# Reading the interface of a minibinder and a DUF1902 protein

A site that mixes carboxylates, aromatic rings and exposed backbone poses a chemical problem: a binder must fit its shape while compensating for the water stripped from its polar groups. Here the site belongs to a DUF1902 domain-containing protein from Saccharomonospora, and the binder is a helical minibinder of 81 residues.

Target sequence: MTQQIELMLRFDWGAGPFWVSVDQSISDDYSVEDITEVIAVSEVLLAEIAAWNQRYQQTFDHADPASSGIADPEKQKQWVDEGLQLARRLKYEVGPAVQVTYVPLGGQESIISA

Starting binder: SEVDAREVDEILRRITEEVVELLRSNPDLREQHVNYLVKPALEEYLDPFLRRRLPRRRARIVRRNAKRRVVREVRRRLRAR

This is the structural model for those sequences.
């Protein structure tokens, strides 16, 4: 039997950025260090996704969580758009058998076409 | 097989209740803290239970699934108010 793997790139504080569902199960989050346990991704792309994710993660203010994030709306949009481009490269690498979805922070998810 | 799903479910239920109470009773804590609050609770209550009963690799799989379940449920309860 062929397993159906669904891979999502989604930001969440202290989690992800990869989320994997197998056979439509509830998805599990994977770090950049852990994702290769389930899906092959090049070291170059992993490093870029890790840096992208860390740039947002590091904005978390534990003393004032409401102030976390990128304050400039234009820079936040640029960061979100970078995530979309990384998801497109991710889709190219994992191929047609793995569905890839990008969930932009503050927006609606979209399935990434090859 | 050597881990009773009912025991795991009970541990997760108690962790969920504890974290929801912390978030509701502490105005300085917000939904964005959920993952940071759940992690130490799992380390204290679930990880020793799994480590005694499962090989490391299987314990890690169960632990990752448990984290996701607790975080999802905490967020659901906070939104239901």
């Amino acid at each position: 039997m062929t397993q159906q793997i669904e891979l999502m790139l989604r930001f969440d504080w202290g989690a992800g950025p990869f989320w994997v569902s197998v056979d439509q199960s509830i998805s599990d989050d994977y770090s950049v260090e852990d994702i290769t346990e389930v899906i092959a991704v090049s070291e170059v792309l992993l490093a870029e996704i890790a840096a992208w994710n860390q740039r947002y993660q590091q904005t978390f203010d534990h003393a004032d969580p409401a102030s976390s994030g990128i304050a400039d709306p234009e820079k936040q949009k640029q960061w979100v758009d970078e995530g979309l481009q990384l998801a497109r490269r991710l889709k190219y690498e994992v191929g047609p058998a793995v569905q890839v979805t990008y969930v932009p922070l503050g927006g609606q998810e979209s399935i990434i076409s090859a | 097989s050597e881990v009773d799903a009912r025991e795991v479910d009970e541990i997760l239920r108690r962790i969920t209740e504890e974290v929801v109470e912390l978030l509701r009773s502490n105005p300085d804590l917000r939904e964005q803290h959920v993952n940071y609050l759940v992690k130490p609770a799992l380390e204290e209550y679930l990880d020793p239970f799994l480590r005694r009963r499962l090989p490391r690799r299987r314990a890690r799989i169960v632990r990752r699934n448990a984290k996701r379940r607790v975080v999802r449920e905490v967020r659901r309860r906070l939104r239901a108010r």

Every structure and binding outcome here is computed, and none has been checked by experiment. Each design mutates the parent sequence, meaning the best binder up to that point.

## Helix 2 and the target's loops

Binder N35 hydrogen-bonds to target D12 and the W13 backbone, and rests against G14. What is the binding verdict on N to D at position 35?

Unfavorable: predicted binding is weaker, and the parent sequence stays. The mutant cannot be placed reliably on the target. Aspartate lacks the amide's hydrogen-bond donor, and its charge probably repels target D12.

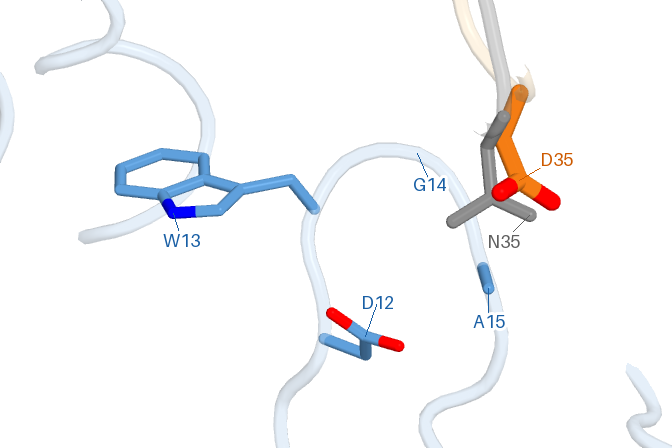
N to D at position 35 beside target D12, W13, G14 and A15, with the old side chain gray, the new one orange and target residues blue. Dashes in these pictures mark polar contacts in a single prediction; only those that persist from model to model count as bonds in the text.

Binder Y36 lies against target W13, G14, F60 and H62. If the parent sequence acquires Y to K at position 36, which way does binding move?

Upward, by prediction, so the mutation carries forward. K36 still touches target W13 and F60. Binder L29 now meets target P65, while binder N35 gains target A15 and loses its bond to the W13 backbone. Lysine plausibly offers the rings a hydrocarbon stem while adding a charge that suits an acidic target.

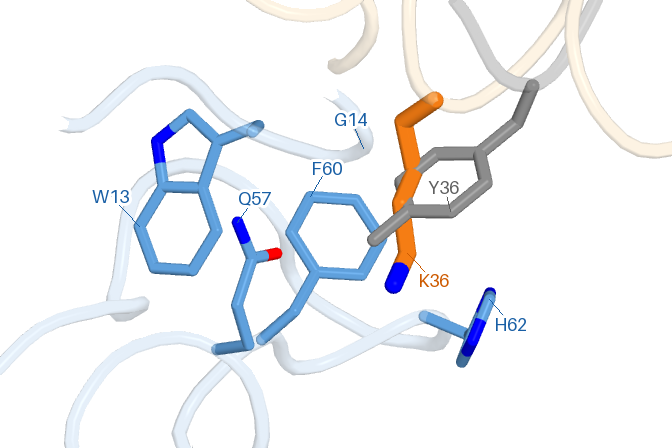
Y to K at position 36, with target W13, G14, F60 and H62.

## The acidic patch and the surrounding loops

Binder R60, in helix 3, forms salt bridges with target D34 and E37. R to Y at position 60: keep or toss?

Toss; predicted binding worsens sharply, and no dependable bound arrangement emerges. A neutral phenol presumably cannot replace arginine's attraction to these carboxylates.

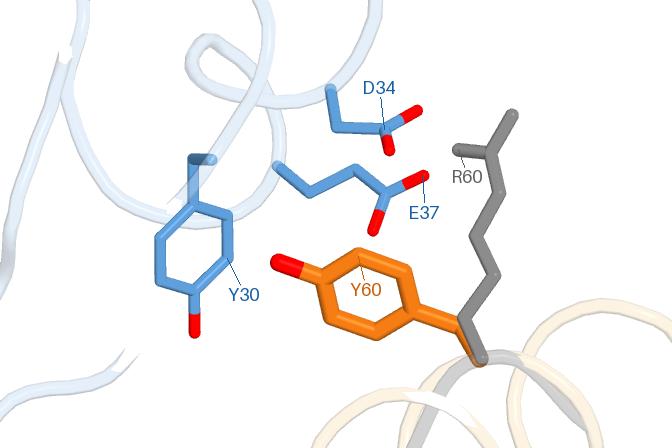
R to Y at position 60, laid onto the parent's pose, with target Y30, D34 and E37.

The binder's loop residue D28 rests on target P65. Is the effect of D to F at position 28 on affinity positive, negative or null?

Negative, as modelled, so the parent sequence stands. The mutant's placement is uncertain. Aromatic rings often stack well on proline, but this one may be too bulky for the space.

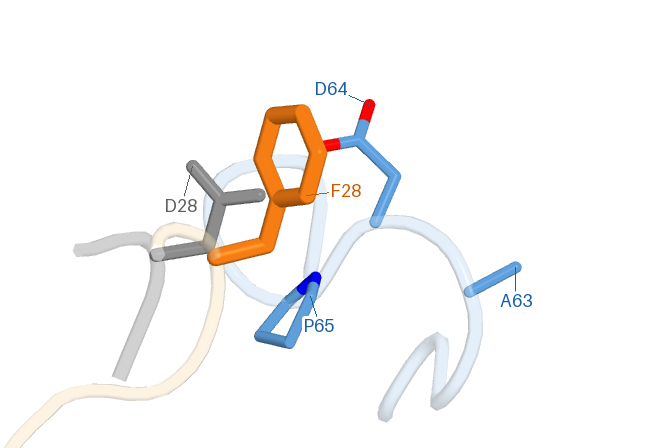
D to F at position 28, with target A63, D64 and P65.

Binder R68 touches target I26 and forms a salt bridge with the target's D28. Is R to Y at position 68 a help, a hindrance or neither?

A large predicted hindrance, and it is dropped. The design finds no convincing position on the target, probably because any packing by tyrosine fails to repay the lost charge pairing.

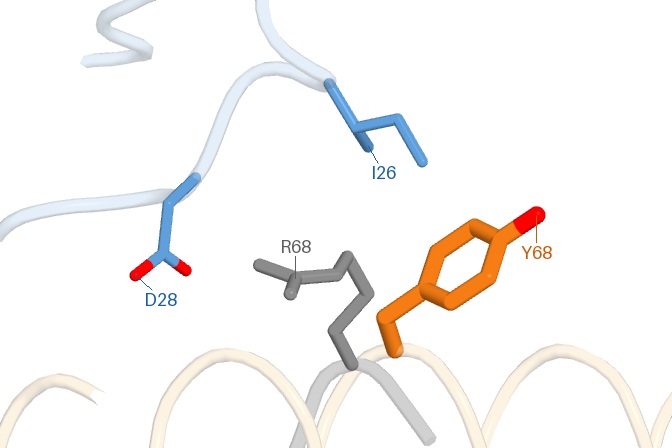
R to Y at position 68, with target I26 and D28.

Binder N35 bonds to target D12 and touches A15, while binder R64 lies on target D28 and Y30 and pairs with D34 and E37. If we make N to F at position 35 and R to L at position 64, do we lose affinity?

Yes, predicted affinity falls steeply, and neither mutation is kept. The complex is poorly defined. Both mutations replace polar partners of carboxylates with hydrocarbon, a likely cost, but their shares of the loss cannot be separated.

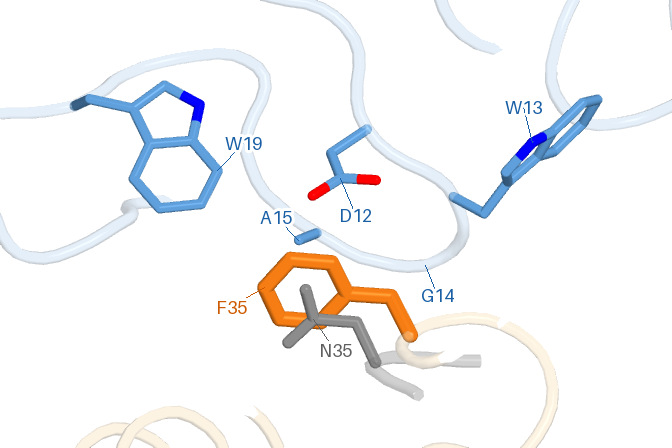
N to F at position 35, with target D12, W13, A15 and W19.

Binder R72 only grazes target I26. What is the verdict on R to W at position 72?

Unfavorable: binding is expected to weaken, so arginine stays. W72 makes no lasting contact, and binder D28 loses touch with target P65. The local contacts do not explain this, though the reduced positive charge may matter.

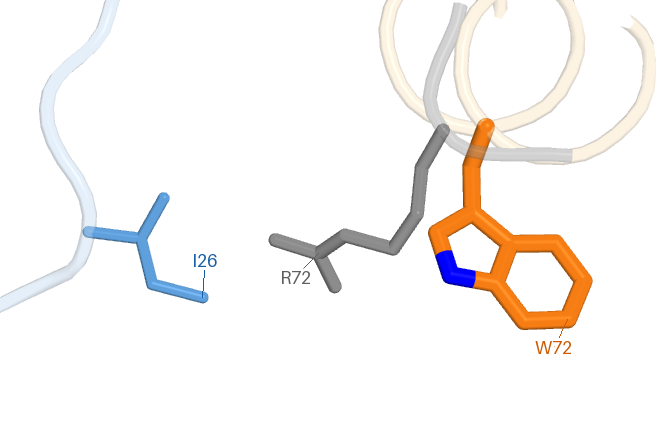
R to W at position 72, with target I26.

Binder K67 forms a salt bridge with target D29. Supposing we make W its replacement, K to W at position 67, where does binding go?

Far downward, in the prediction, and the parent sequence is retained. No trustworthy binding mode appears. The indole probably leaves target D29 without a countercharge and may crowd its neighbors.

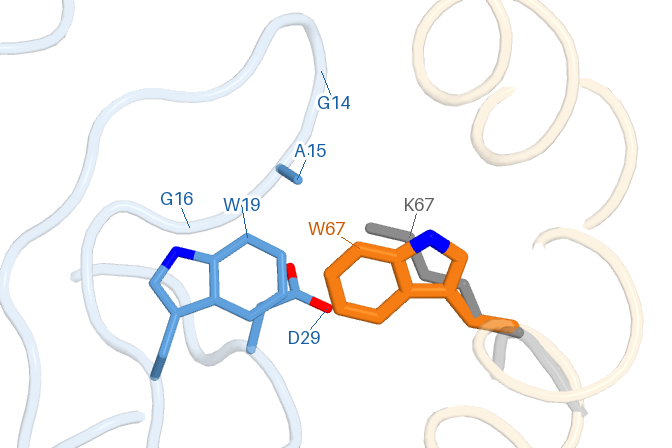
K to W at position 67, laid onto the parent's pose, with target G14, W19 and D29.

Back in the loop, binder D28 still rests on target P65. D to S at position 28: keep or toss?

Keep; predicted binding improves greatly, and this becomes the parent sequence. S28 hydrogen-bonds to target D64 and the A66 backbone, including a backbone-to-backbone link. Binder H33 gains a bond to the backbone of target P65, and binder R64 to that of target D29. Serine likely allows a close polar fit that aspartate's charge and phenylalanine's bulk each prevent.

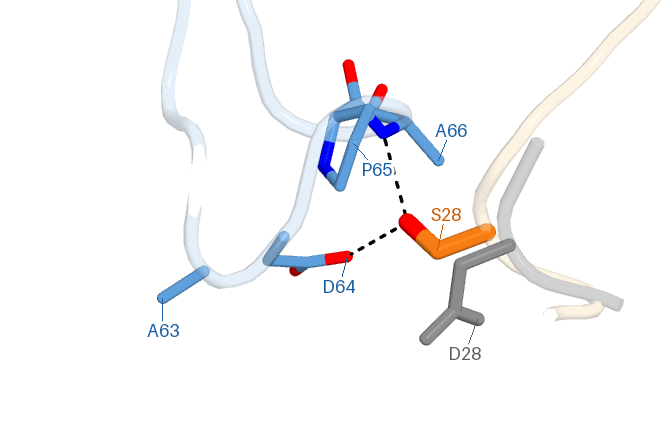
D to S at position 28, with target D64, P65 and A66.

## The two helices and their aromatic neighbors

Binder K36 lies against target W13 and F60, and its backbone bonds to that of W13. Is the effect of K to Q at position 36 positive, negative or null?

Strongly negative, as computed, so lysine stays. Q36 touches the same rings but loses the backbone bond. Binder N35 and R64 gain contacts, yet binder S28 loses its bonds to target D64 and A66. Since lysine outperforms both tyrosine and glutamine, its charge probably contributes beyond packing.

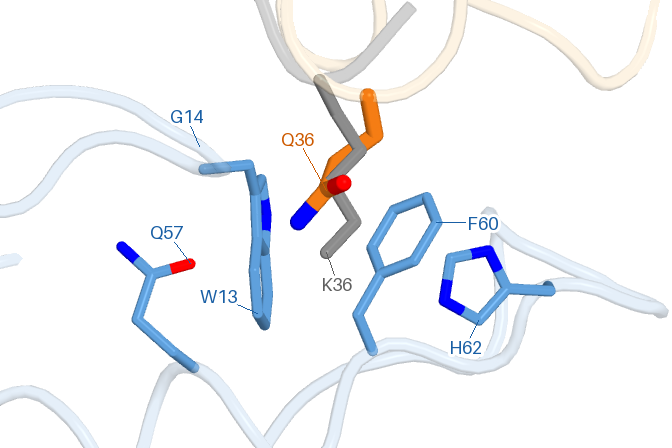
K to Q at position 36, with target W13, G14, F60 and H62.

Binder R64 pairs with target D34 and E37, leans on Y30 and bonds to the D29 backbone. Does R to W at position 64 help, hinder or do neither?

It hinders predicted binding severely and is discarded. The binder has no reliable seat on the target. Tryptophan offers a flat surface, as arginine does, but the neighboring carboxylates apparently need the charge too.

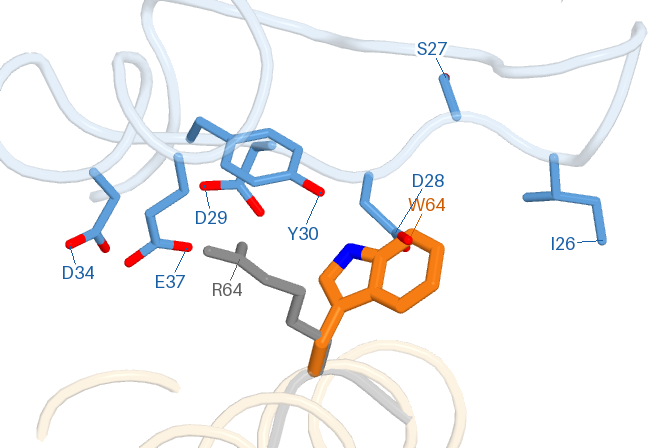
R to W at position 64, laid onto the parent's pose, with target D29, Y30, D34 and E37.

Binder Q32 brushes target D12 and W13, and binder P40 has no persistent contact. If we make Q to R at position 32 and P to E at position 40, do we lose affinity?

No, we are predicted to gain it, and both mutations join the parent sequence. R32 only skims target D12, W13 and A66, whereas E40 touches and hydrogen-bonds to target H62. Binder K39 and K67 reach target G14 and binder R68 settles against target D28, though binder R64 loses its bond to target D29. The H62 bond or the removal of a helix-straining proline could explain the gain, but neither mutation is tested alone.

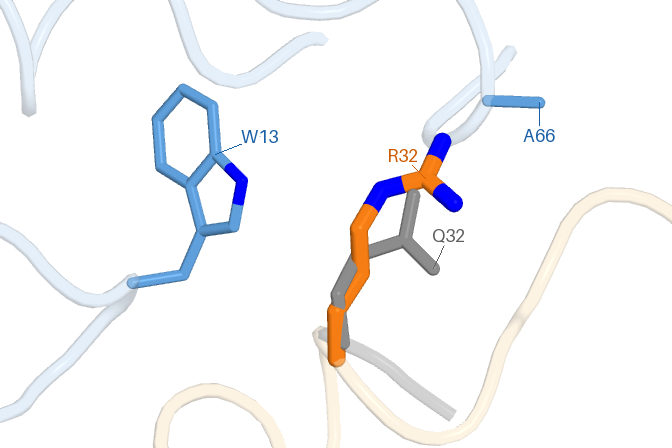
Q to R at position 32, with target W13 and A66.

## The P65 region and the acidic strand

Binder L29 sits against target P65. What is the binding verdict on L to I at position 29?

Indifferent: no real change is predicted, and leucine stays. I29 touches target P65 only lightly, suggesting that this packing need not be exact.

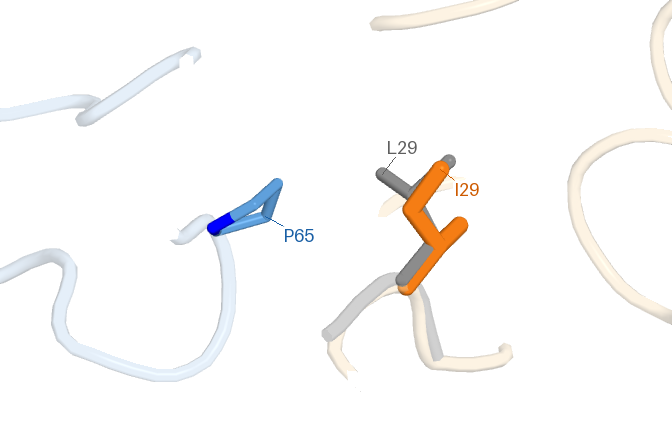
L to I at position 29, with target P65.

Binder K67 now bonds to the backbone of target G14 as well as pairing with D29. With K to I at position 67, which direction does binding take?

Steeply downward, as modelled, so lysine is retained. I67 has no stable contact. Binder R56 picks up target D34 and E37, while binder H33 leaves target W13 and binder N35 leaves target D12 and A15. As with tryptophan, losing the charged tip seems to remove an anchor, here letting the binder shift.

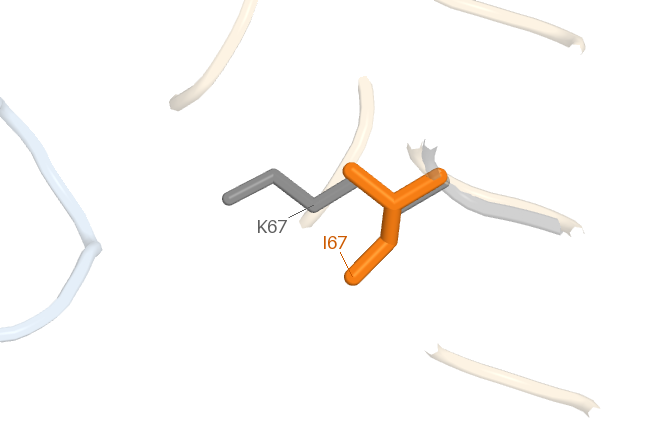
K to I at position 67, with the old binder laid onto the new pose and no target residue near enough to draw.

Binder R30 makes only glancing contact with target A66. R to E at position 30: keep or toss?

Either; predicted binding is about the same, and the parent sequence stands. E30 grazes target A66 just as lightly. With no close charged partner, this position apparently tolerates a charge reversal.

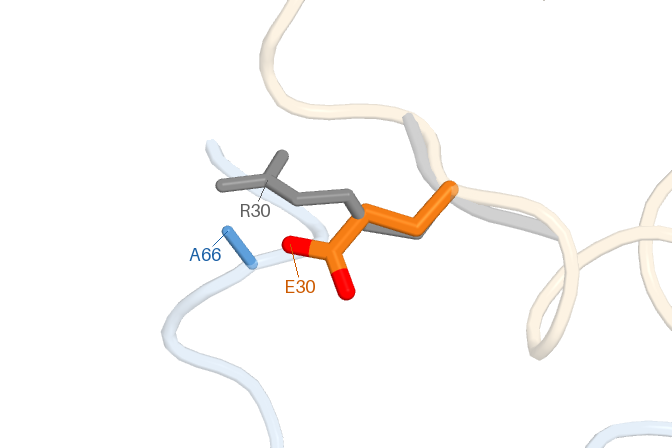
R to E at position 30, with target A66.

## Helix 2 beside target F60 and H62

Binder H33 nestles among target W13, F60 and P65 and bonds to the P65 backbone. Is the effect of H to I at position 33 positive, negative or null?

Negative, by prediction, so histidine stays. I33 keeps only target F60, and binder S28 loses its bonds to target D64 and A66. Histidine's flat, polar ring probably both fills this space and helps position the adjacent binder loop.

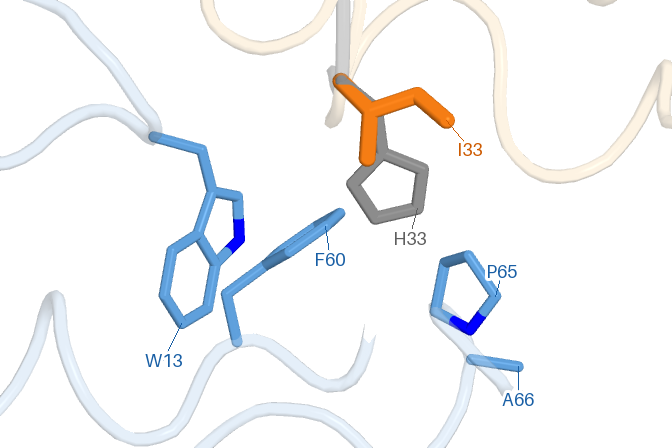
H to I at position 33, with target W13, F60, P65 and A66.

Binder E40 touches and hydrogen-bonds to target H62. Is E to N at position 40 a help, a hindrance or neither?

A predicted hindrance, and it is not adopted. N40 scarcely reaches target H62, and binder S28 loses its bonds to target D64 and A66. The shorter, neutral side chain is likely a poorer partner for histidine.

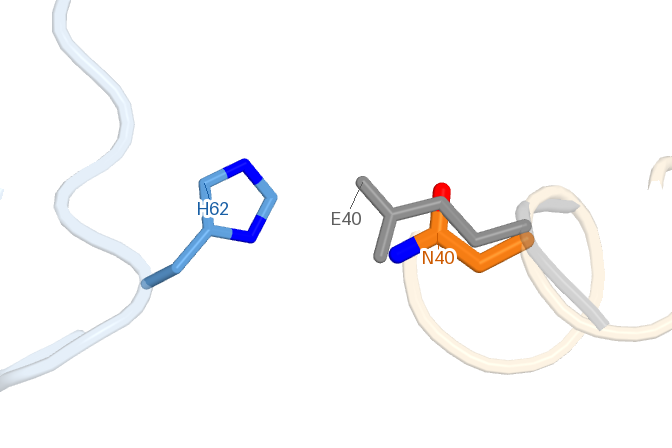
E to N at position 40, with target H62.

## The whole interface

The best design combines D to S at position 28, Q to R at position 32, Y to K at position 36 and P to E at position 40. It is predicted to bind far better than the start, with a confidently modelled interface.

Final binder: SEVDAREVDEILRRITEEVVELLRSNPSLRERHVNKLVKEALEEYLDPFLRRRLPRRRARIVRRNAKRRVVREVRRRLRAR

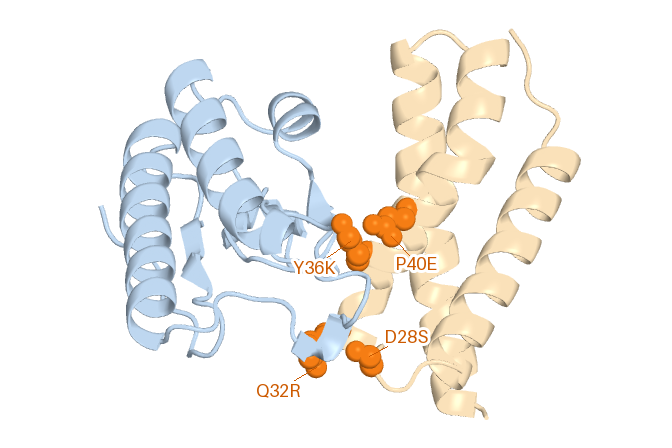
The final complex, with the target pale blue, the binder pale orange and side chains that differ from the start as orange spheres.

The predictions favor long, positive side chains along binder helix 3: R60 and R64 for target D34 and E37, K67 for target D29, and R68 for target D28. On helix 2, they favor side chains that combine packing with polarity: H33 and K36 against target W13 and F60, the N35 amide at target D12, and E40 reaching target H62. In the binder's loop, a small, neutral S28 suits target D64 and A66, while positions 29 and 30 tolerate the changes tried.

They argue against trading the helix 3 charges for aromatic or aliphatic groups, placing aspartate or phenylalanine at position 28, putting an acid at 35 or isoleucine at 33, and using neutral amides at 36 or 40.